The target is D0T08_13225, a UPF0102 protein from Emticicia, and the sequence used here may represent a single domain of it: MAQHNETGNKAEEIAADFLIKKGYTILTRNYVFGKGEIDIIAKKDNWLIFVEVRARTEVIYGFPEQTISKAKASLIMKTAENYVYQKDWRGKIRFDIIAIIVGKNFEIRHFEDVFF

Its site combines a helical face, bearing both charged and nonpolar side chains, with neighboring strands and a short loop. The binder is a nanobody of 116 residues, numbered sequentially rather than by an antibody scheme, which starts as: QVQLQESGGGLVQAGGSLRLSCVASGRTSFFDAGVWFRQAPGKERKFVAAIISSITLYAESVKGRFTISRDNAKNTVHLQMNSLKPEDTAVYYCHSEDEEEDKDYWGKGTQVTVSS

The predicted pose of the binder on its target:
Amino acid sequence: MAQHNETGNKAEEIAADFLIKKGYTILTRNYVFGKGEIDIIAKKDNWLIFVEVRARTEVIYGFPEQTISKAKASLIMKTAENYVYQKDWRGKIRFDIIAIIVGKNFEIRHFEDVFF
Amino acid sequence: QVQLQESGGGLVQAGGSLRLSCVASGRTSFFDAGVWFRQAPGKERKFVAAIISSITLYAESVKGRFTISRDNAKNTVHLQMNSLKPEDTAVYYCHSEDEEEDKDYWGKGTQVTVSS
């Protein structure tokens, strides 16, 4: 609990820092619409990306970092549509996962374009 | 090629302190994170602490006792270990990862022994 909580509490900060170093601009964190929440919304060039941040403080062999349930994916997409509408965004959009994995080694993995 | 070299280990009584250092040399400095792991005899290597820019992350077992810090001018990451316990006895490894290059870097380790 406590070690997972520490990694989870810091995970969005780490992911945001990681994206900034890759040239993204962070627009919003913890964007909420209805029952949906998007951890990070960022922009680079003509791309608006919606990022799910995942954190694990314990290693389970064979862990699939990129799997999101259909129900959660639907909530994320609906929440992203609301953001696109609110900002009148006309460019391209993408859904990404950033995973912070603390196990036998320390890894930050960025999975681009994960829904489509 | 990046090389990581740990120093500062040794024998100390319970309640004592040690300061570990890890110097990066080669073509580049620490990349995404400066990380410490430790491996006790007969056990798997476990996460201790990480620093990403100014963001710090600690294993619960060391939080409040250990402090990780970074000196970018010297390409050095430090681990200040206070209130040491016999359970902290391990080989401490310095680790850094470059997600863009998909490369892991590990030091050779430095022994920390805490006597009761």
């Amino acid at each position: 609990m406590a070690q997972h909580n520490e990694t989870g509490n810091k995970a969005e900060e780490i992911a945001a820092d990681f994206l900034i170093k890759k040239g993204y601009t962070i627009l919003t964190r913890n964007y909420v619409f209805g029952k949906g929440e998007i951890d990070i919304i960022a922009k680079k060039d003509n791309w608006l990306i919606f990022v799910e941040v995942r954190a694990r403080t314990e290693v389970i062999y064979g862990f699939p970092e990129q799997t999101i349930s259909k129900a959660k994916a639907s909530l994320i997409m609906k929440t992203a549509e609301n953001y696109v509408y609110q900002k009148d965004w006309r460019g391209k959009i993408r859904f990404d996962i950033i995973a912070i994995i603390v196990g036998k080694n320390f890894e930050i993995r960025h999975f681009e374009d994960v829904f489509f | 090629q990046v090389q990581l070299q740990e120093s500062g280990g040794g024998l100390v009584q319970a309640g004592g302190s040690l300061r570990l250092s890890c110097v990066a040399s080669g073509r580049t400095s620490f990349f995404d994170a400066g990380v410490w792991f430790r491996q006790a005899p007969g056990k798997e290597r476990k996460f201790v602490a990480a620093i990403i820019s100014s963001i710090t992350l600690y294993a619960e077992s060391v939080k409040g006792r250990f402090t990780i810090s970074r000196d970018n001018a010297k390409n050095t990451v430090h681990l200040q270990m206070n209130s040491l316990k016999p359970e902290d006895t391990a080989v401490y490894y310095c680790h850094s990862e470059d997600e863009e290059e998909d490369k892991d870097y590990w030091g050779k380790g430095t022994q920390v022994t805490v006597s009761s």

All structures and changes in binding described here are computational predictions, not observations.

In the starting complex, the nanobody's CDR2 lies along the target helix from Lys10 to Asp17, while CDR3 reaches target Phe18 and Ile108. Framework residues meet the target loop around Lys104, and the binder's Val35, Phe37, Ala50, Ile52 and His95 gather around target Phe106. Each mutant is compared with the baseline, the best design so far, and its substitutions are kept only if it is superior.

The first mutant is A33N/I55V/A59W/E97D. Binder Ile55 rests on target Glu13 and Ile14, and Glu97 touches target Glu107 and hydrogen-bonds to the backbone of Ile108. Ala33 grazes target Phe106, and Ala59 has no steady partner. The combination is predicted to impair binding, and no reliable pose emerges. Shortening two contacting side chains may loosen the fit.

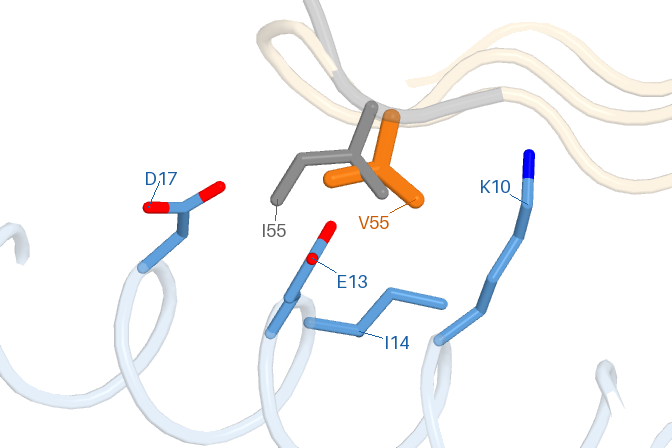
I55V beside target Lys10, Glu13, Ile14 and Asp17, with the old side chain gray, the new one orange and the target's residues blue. Throughout, dashed lines are the polar contacts of just the one model drawn; the discussion ignores those that don't recur across predictions.

I55T/E100V makes the same CDR2 position polar and removes a CDR3 glutamate that brushes target Lys22. It is inferior by the score. With its placement uncertain, neither substitution can be singled out.

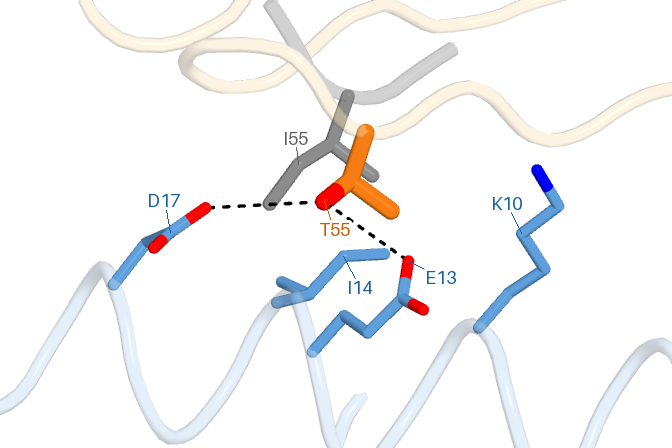
I55T with target Lys10, Glu13, Ile14 and Asp17.

I52L/S53D alters Ile52, which contacts target Ile14 and Phe106, and Ser53, which hydrogen-bonds to target Asp17. The pair is predicted to destabilize the complex severely. There is no dependable structure, but a carboxylate facing Asp17 would plausibly be repelled.

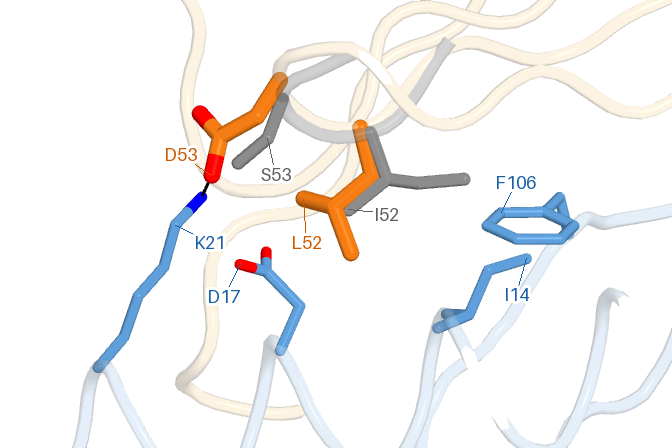
I52L/S53D near target Ile14, Asp17, Lys21 and Phe106.

In A59H/E99I, the only contacting residue replaced is CDR3 Glu99, which lies against target Phe18. The change is expected to hurt. Isoleucine might seem a natural partner for an aromatic ring, and the unresolved binding mode leaves the loss unexplained.

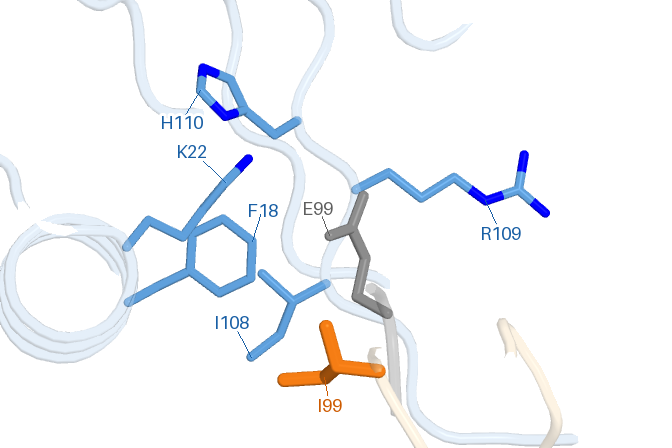
E99I overlaid on the baseline pose, near target Phe18, Lys22 and Ile108.

D32G/V35I/L57W/A59G enlarges Val35, which sits on target Phe106, and Leu57, which sits on target Thr7 and Lys10. It also puts glycine in place of Ala59 and of Asp32, a CDR1 residue just within reach of target Lys21. Predicted binding is much weaker, with no settled pose. Crowding and added backbone flexibility are both possible causes.

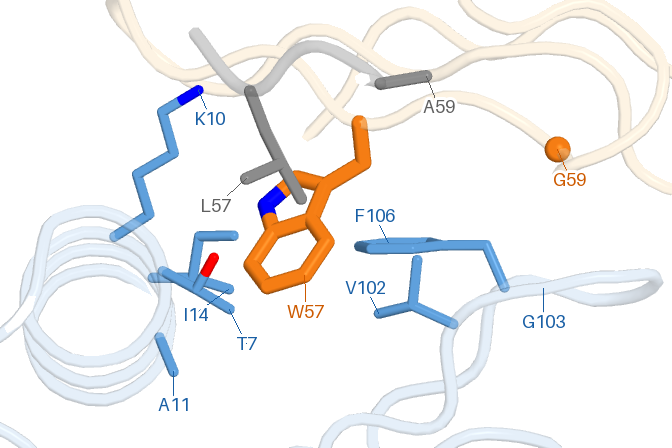
L57W/A59G with target Thr7, Lys10, Ile14 and Phe106.

I52L/L57F/Y58F/E100Q reshapes the helix contacts Ile52 and Leu57, together with the noncontacting Tyr58 and peripheral Glu100. This mutant is far inferior by the score and cannot be placed with confidence. Leucine branches farther from the backbone than isoleucine and may fit poorly between target Ile14 and Phe106.

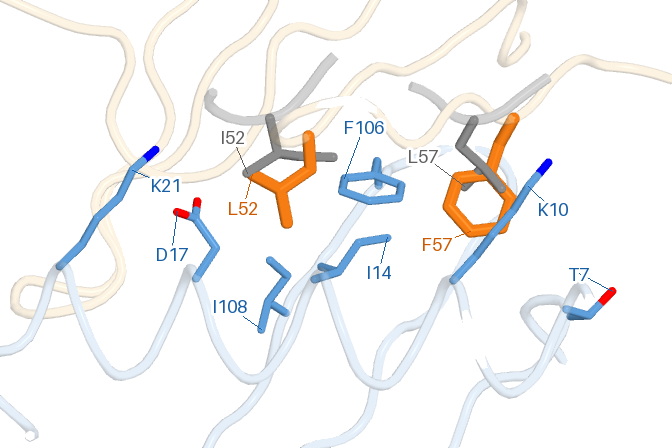
L57F/I52L with target Thr7, Lys10, Ile14 and Phe106.

I52V/E99F/K103E trims Ile52, exchanges the glutamate on target Phe18 for an aromatic ring, and reverses the charge of binder Lys103, which has no steady contact. It is predicted to improve binding greatly and becomes the baseline. Phe99 packs against target Phe18, Lys21 and Ile108, Val52 keeps target Ile14, and Glu103 finds no partner. Binder Asp32 gains a salt bridge to target Lys21, and the framework contacts rearrange. A broad ring covering a largely nonpolar patch is the likeliest explanation, although the three substitutions are not separated.

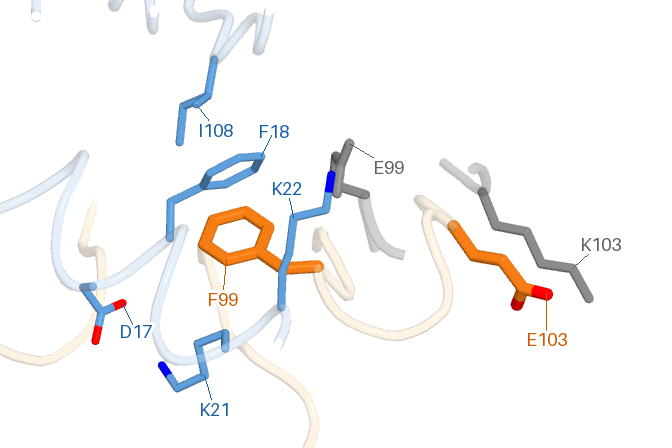
E99F/K103E in an overlay of the two designs, with target Phe18, Lys21 and Ile108.

V35S/A50M/V52W/S53Y changes Val35 and Ala50, both on target Phe106, Val52 on target Ile14, and Ser53, now only brushing target Asp17 and Lys21. These substitutions are expected to hurt badly, and no credible pose results. Three larger side chains may be more than this closely packed region can hold.

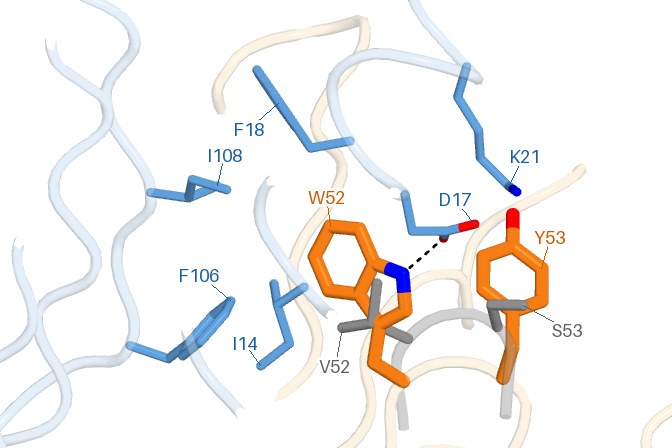
V52W/S53Y among target Ile14, Asp17, Lys21 and Phe106.

G34N/S53K/S54T/I55T replaces Ser53 and Ile55, the latter now touching target Lys10, Glu13 and Ile14, along with the noncontacting Gly34 and Ser54. The mutant is predicted to stabilize the complex, and all four substitutions are carried forward. Lys53 lies against target Asp17, while Thr55 preserves the packing and adds a hydrogen bond to target Glu13. Binder Arg45 also regains a bond to the backbone of target Lys104. A cation and a hydroxyl should suit this acidic stretch of helix, but I55T appeared earlier in an inferior mutant, so any benefit depends on context.

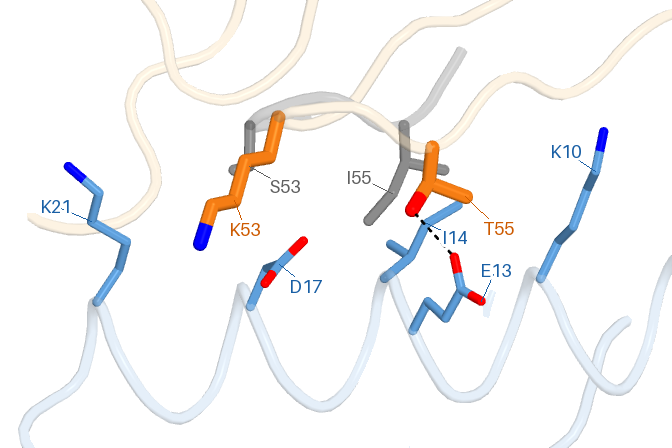
I55T/S53K facing target Lys10, Glu13, Ile14 and Asp17.

T55V/Y58K/E97Y/E100D removes the hydroxyl bonded to target Glu13. Tyr58 has no steady partner, Glu97 now only grazes target Phe106, and Glu100 skims target Lys21 and Lys22. The result is inferior by the score. Val55 packs as threonine did but cannot make the hydrogen bond, and Tyr97 hardly engages. Asp100 gains a salt bridge to target Lys21, while binder Asp102 loses one to target Lys22 and Arg45 loses its backbone bond. The polar losses may outweigh the gain.

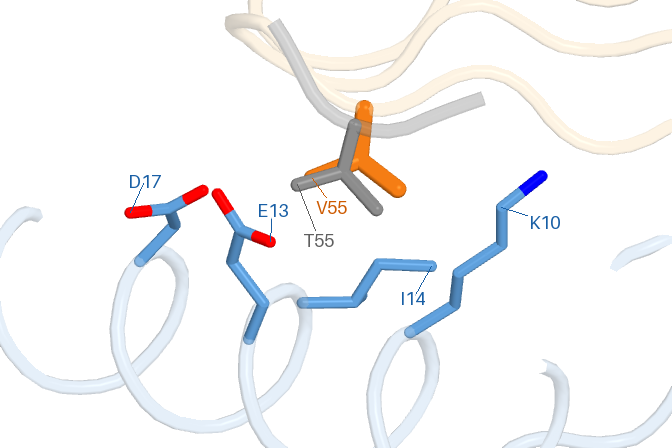
T55V with target Lys10, Glu13, Ile14 and Asp17.

D32N/A33G/K53R/E100R alters Asp32, paired with target Lys21, and Lys53, on target Asp17, plus the marginal contacts Ala33 and Glu100. A large loss of binding is predicted, without a trustworthy structure. Removing two negative charges and adding a positive one near the target's lysines is probably unfavorable.

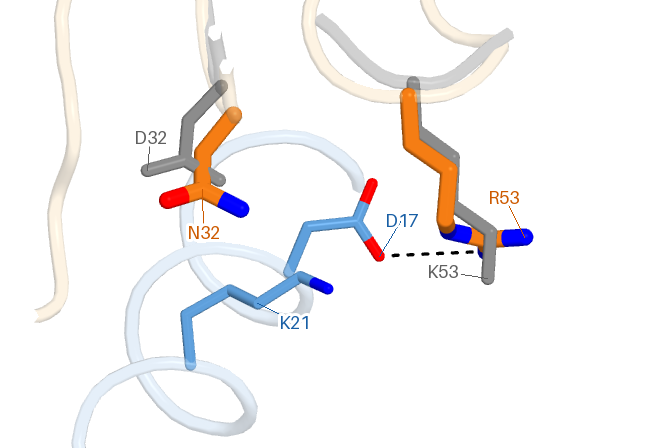
D32N/K53R opposite target Asp17 and Lys21.

F30L/T54S/E100A/D104S involves three binder residues with no steady contact, and Glu100 at the edge of target Lys21 and Lys22. Predicted binding is essentially unchanged, so the baseline stays. The new residues are just as detached, and some framework contacts are traded for others. These positions appear to contribute little.

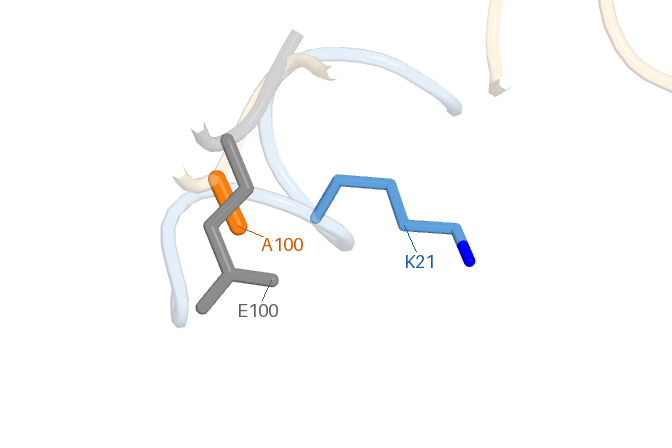
E100A near target Lys21.

D32N/K53R/L57N changes the partners of target Lys21 and Asp17 again, along with Leu57, which now packs on target Lys10 and Ile14. It is predicted to impair binding sharply and has no clear pose. The missing salt bridge and the loss of nonpolar cover are reasonable suspects, though the arginine could also contribute.

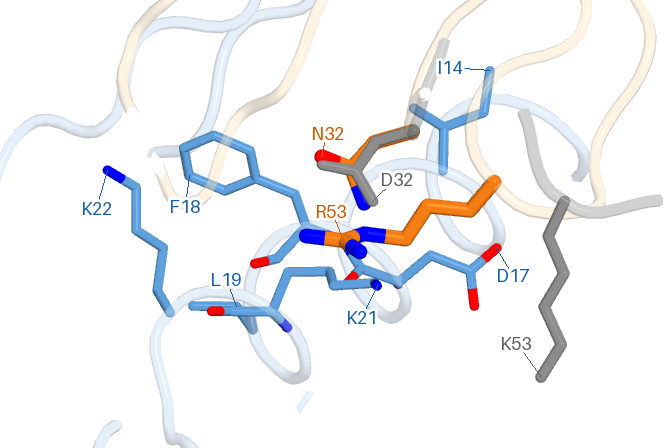
K53R/D32N overlaid on the baseline pose, near target Asp17 and Lys21.

V52L/T56V/L57A/Y58F is confined to CDR2. Val52 touches target Ile14 and Phe106, the backbone of Thr56 bonds to target Lys10, Leu57 covers target Lys10 and Ile14, and Tyr58 makes no steady contact. The mutant is predicted to destabilize the complex strongly, and its placement is uncertain. Leucine at 52 again accompanies a large loss, and alanine at 57 would leave the helix less covered.

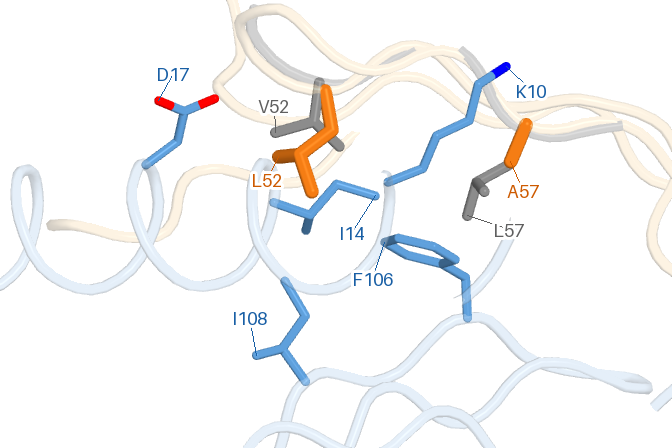
V52L/L57A overlaid on the baseline pose, with target Lys10, Ile14 and Phe106.

V52R/L57F enlarges two residues that share target Ile14. It is expected to hurt considerably. No convincing pose is found, but a long, charged side chain seems ill suited to the nonpolar space between target Ile14 and Phe106.

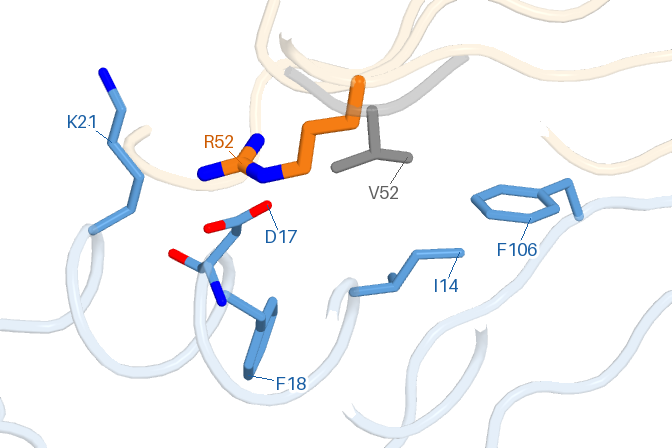
V52R overlaid on the baseline pose, near target Ile14, Asp17 and Phe106.

T55I/T56P/L57F replaces three consecutive residues lying along target Lys10, Glu13 and Ile14. By the score it is far inferior. Ile55 loses the hydrogen bond to target Glu13, while Pro56 keeps the backbone bond to target Lys10. Phe57 extends to target Val102 and Phe106, but binder Phe37 loses its packing on target Lys104, Asn105 and Phe106, and binder Asp32 comes close to the like charge of target Asp17. The larger ring may gain its contacts by shifting the rest of the interface.

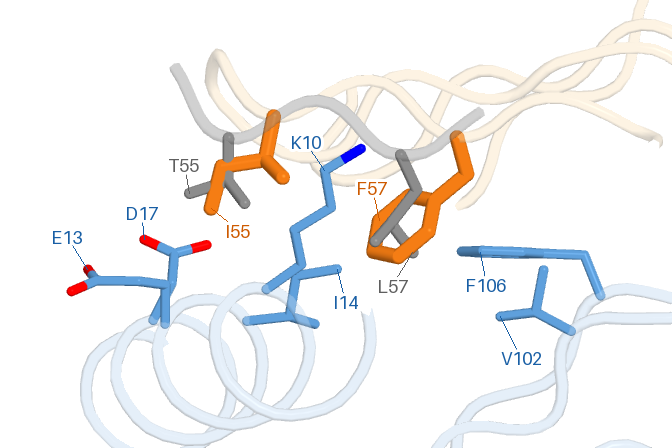
T55I/L57F with target Lys10, Glu13, Ile14, Val102 and Phe106.

D32E/E97D preserves both charges, lengthening the partner of target Lys21 and shortening the residue that grazes target Phe106. Binding is predicted to fall steeply, with no reliable pose. Salt-bridge geometry may matter at 32, or aspartate may be poorly tolerated at 97.

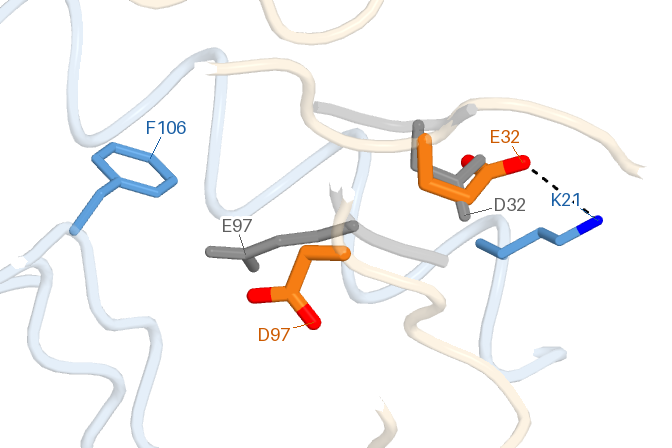
D32E/E97D with target Lys21 and Phe106.

E97I/D104N removes two acidic groups from CDR3, at Glu97 beside target Phe106 and at Asp104, which has no steady partner. The pair is expected to help and becomes the baseline. Ile97 packs on target Phe106, while Asn104 stays out of contact. A branched hydrocarbon against the aromatic ring probably explains the gain, though the reduced negative charge could share in it.

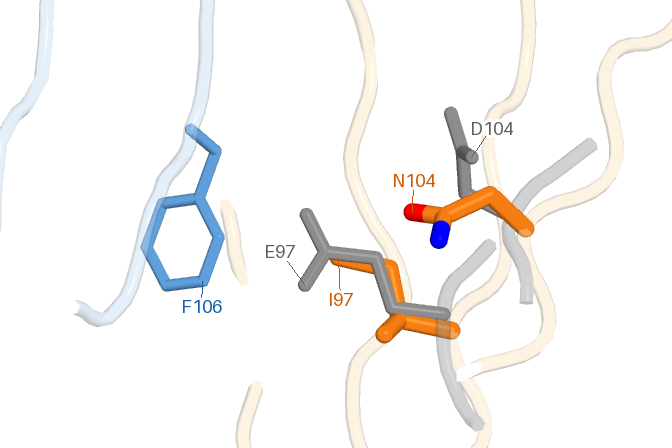
E97I/D104N with target Phe106.

V52I/K53R/I97G/F99D changes Val52 on target Ile14, Lys53 on target Asp17, Ile97 on target Phe106, and Phe99, which covers target Phe18, Lys21 and Ile108 and bonds through its backbone to target Lys22. It is predicted to impair binding severely and yields no dependable pose. Stripping both nonpolar CDR3 contacts is the most plausible cause.

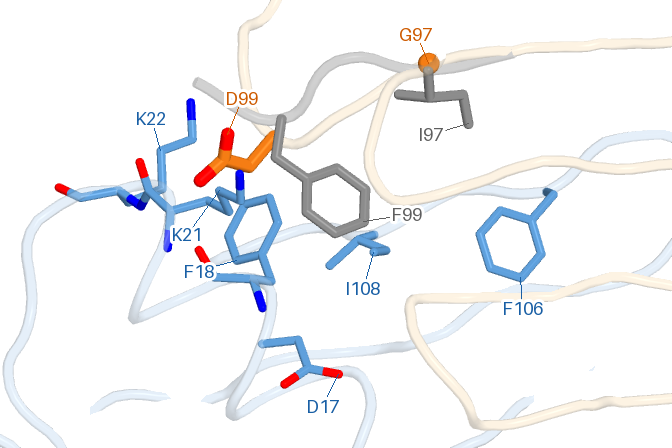
F99D/I97G overlaid on the baseline pose, with target Phe18, Lys21, Phe106 and Ile108.

The best design therefore carries G34N/I52V/S53K/S54T/I55T/E97I/E99F/K103E/D104N. It has a confidently modelled interface and is predicted to bind far better than the starting nanobody: QVQLQESGGGLVQAGGSLRLSCVASGRTSFFDANVWFRQAPGKERKFVAAIVKTTTLYAESVKGRFTISRDNAKNTVHLQMNSLKPEDTAVYYCHSIDFEEDENYWGKGTQVTVSS

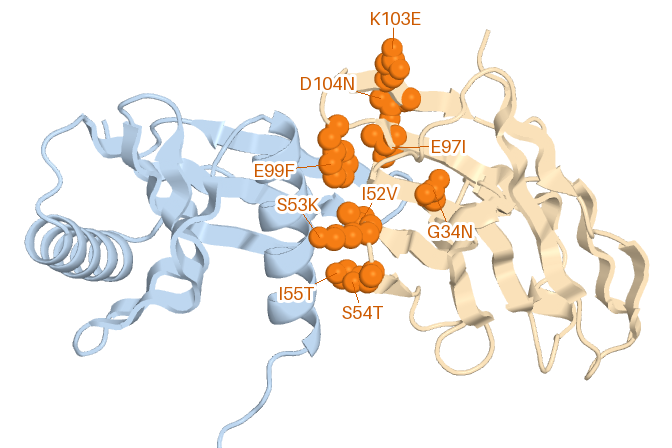
The final complex, with the target pale blue, the binder pale orange and the side chains that differ from the start as orange spheres.

Since every mutant combines substitutions, the preferences at individual positions are inferences. The predictions favor nonpolar cover for the target's exposed hydrophobic residues: phenylalanine at binder position 99 over Phe18 and Ile108, and isoleucine at 97 joining the binder's Val35, Phe37 and Ala50 around target Phe106. Target Ile14 is best served by a compact, β-branched residue at 52 and leucine at 57.

Around this core, the predictions favor aspartate at 32 for target Lys21, lysine at 53 for target Asp17, and threonine at 55 beside target Glu13, although that hydrogen bond is absent from the final model. The backbone of binder Thr56 holds target Lys10, and framework Arg45 and Phe47 hold the target loop. Binder positions 30, 54, 100 and 104 appear more tolerant. The predictions disfavor bulky or charged residues at 52, aromatic rings at 57, an acid facing target Asp17, replacement of binder Asp32, and loss of the nonpolar side chains at 97 and 99.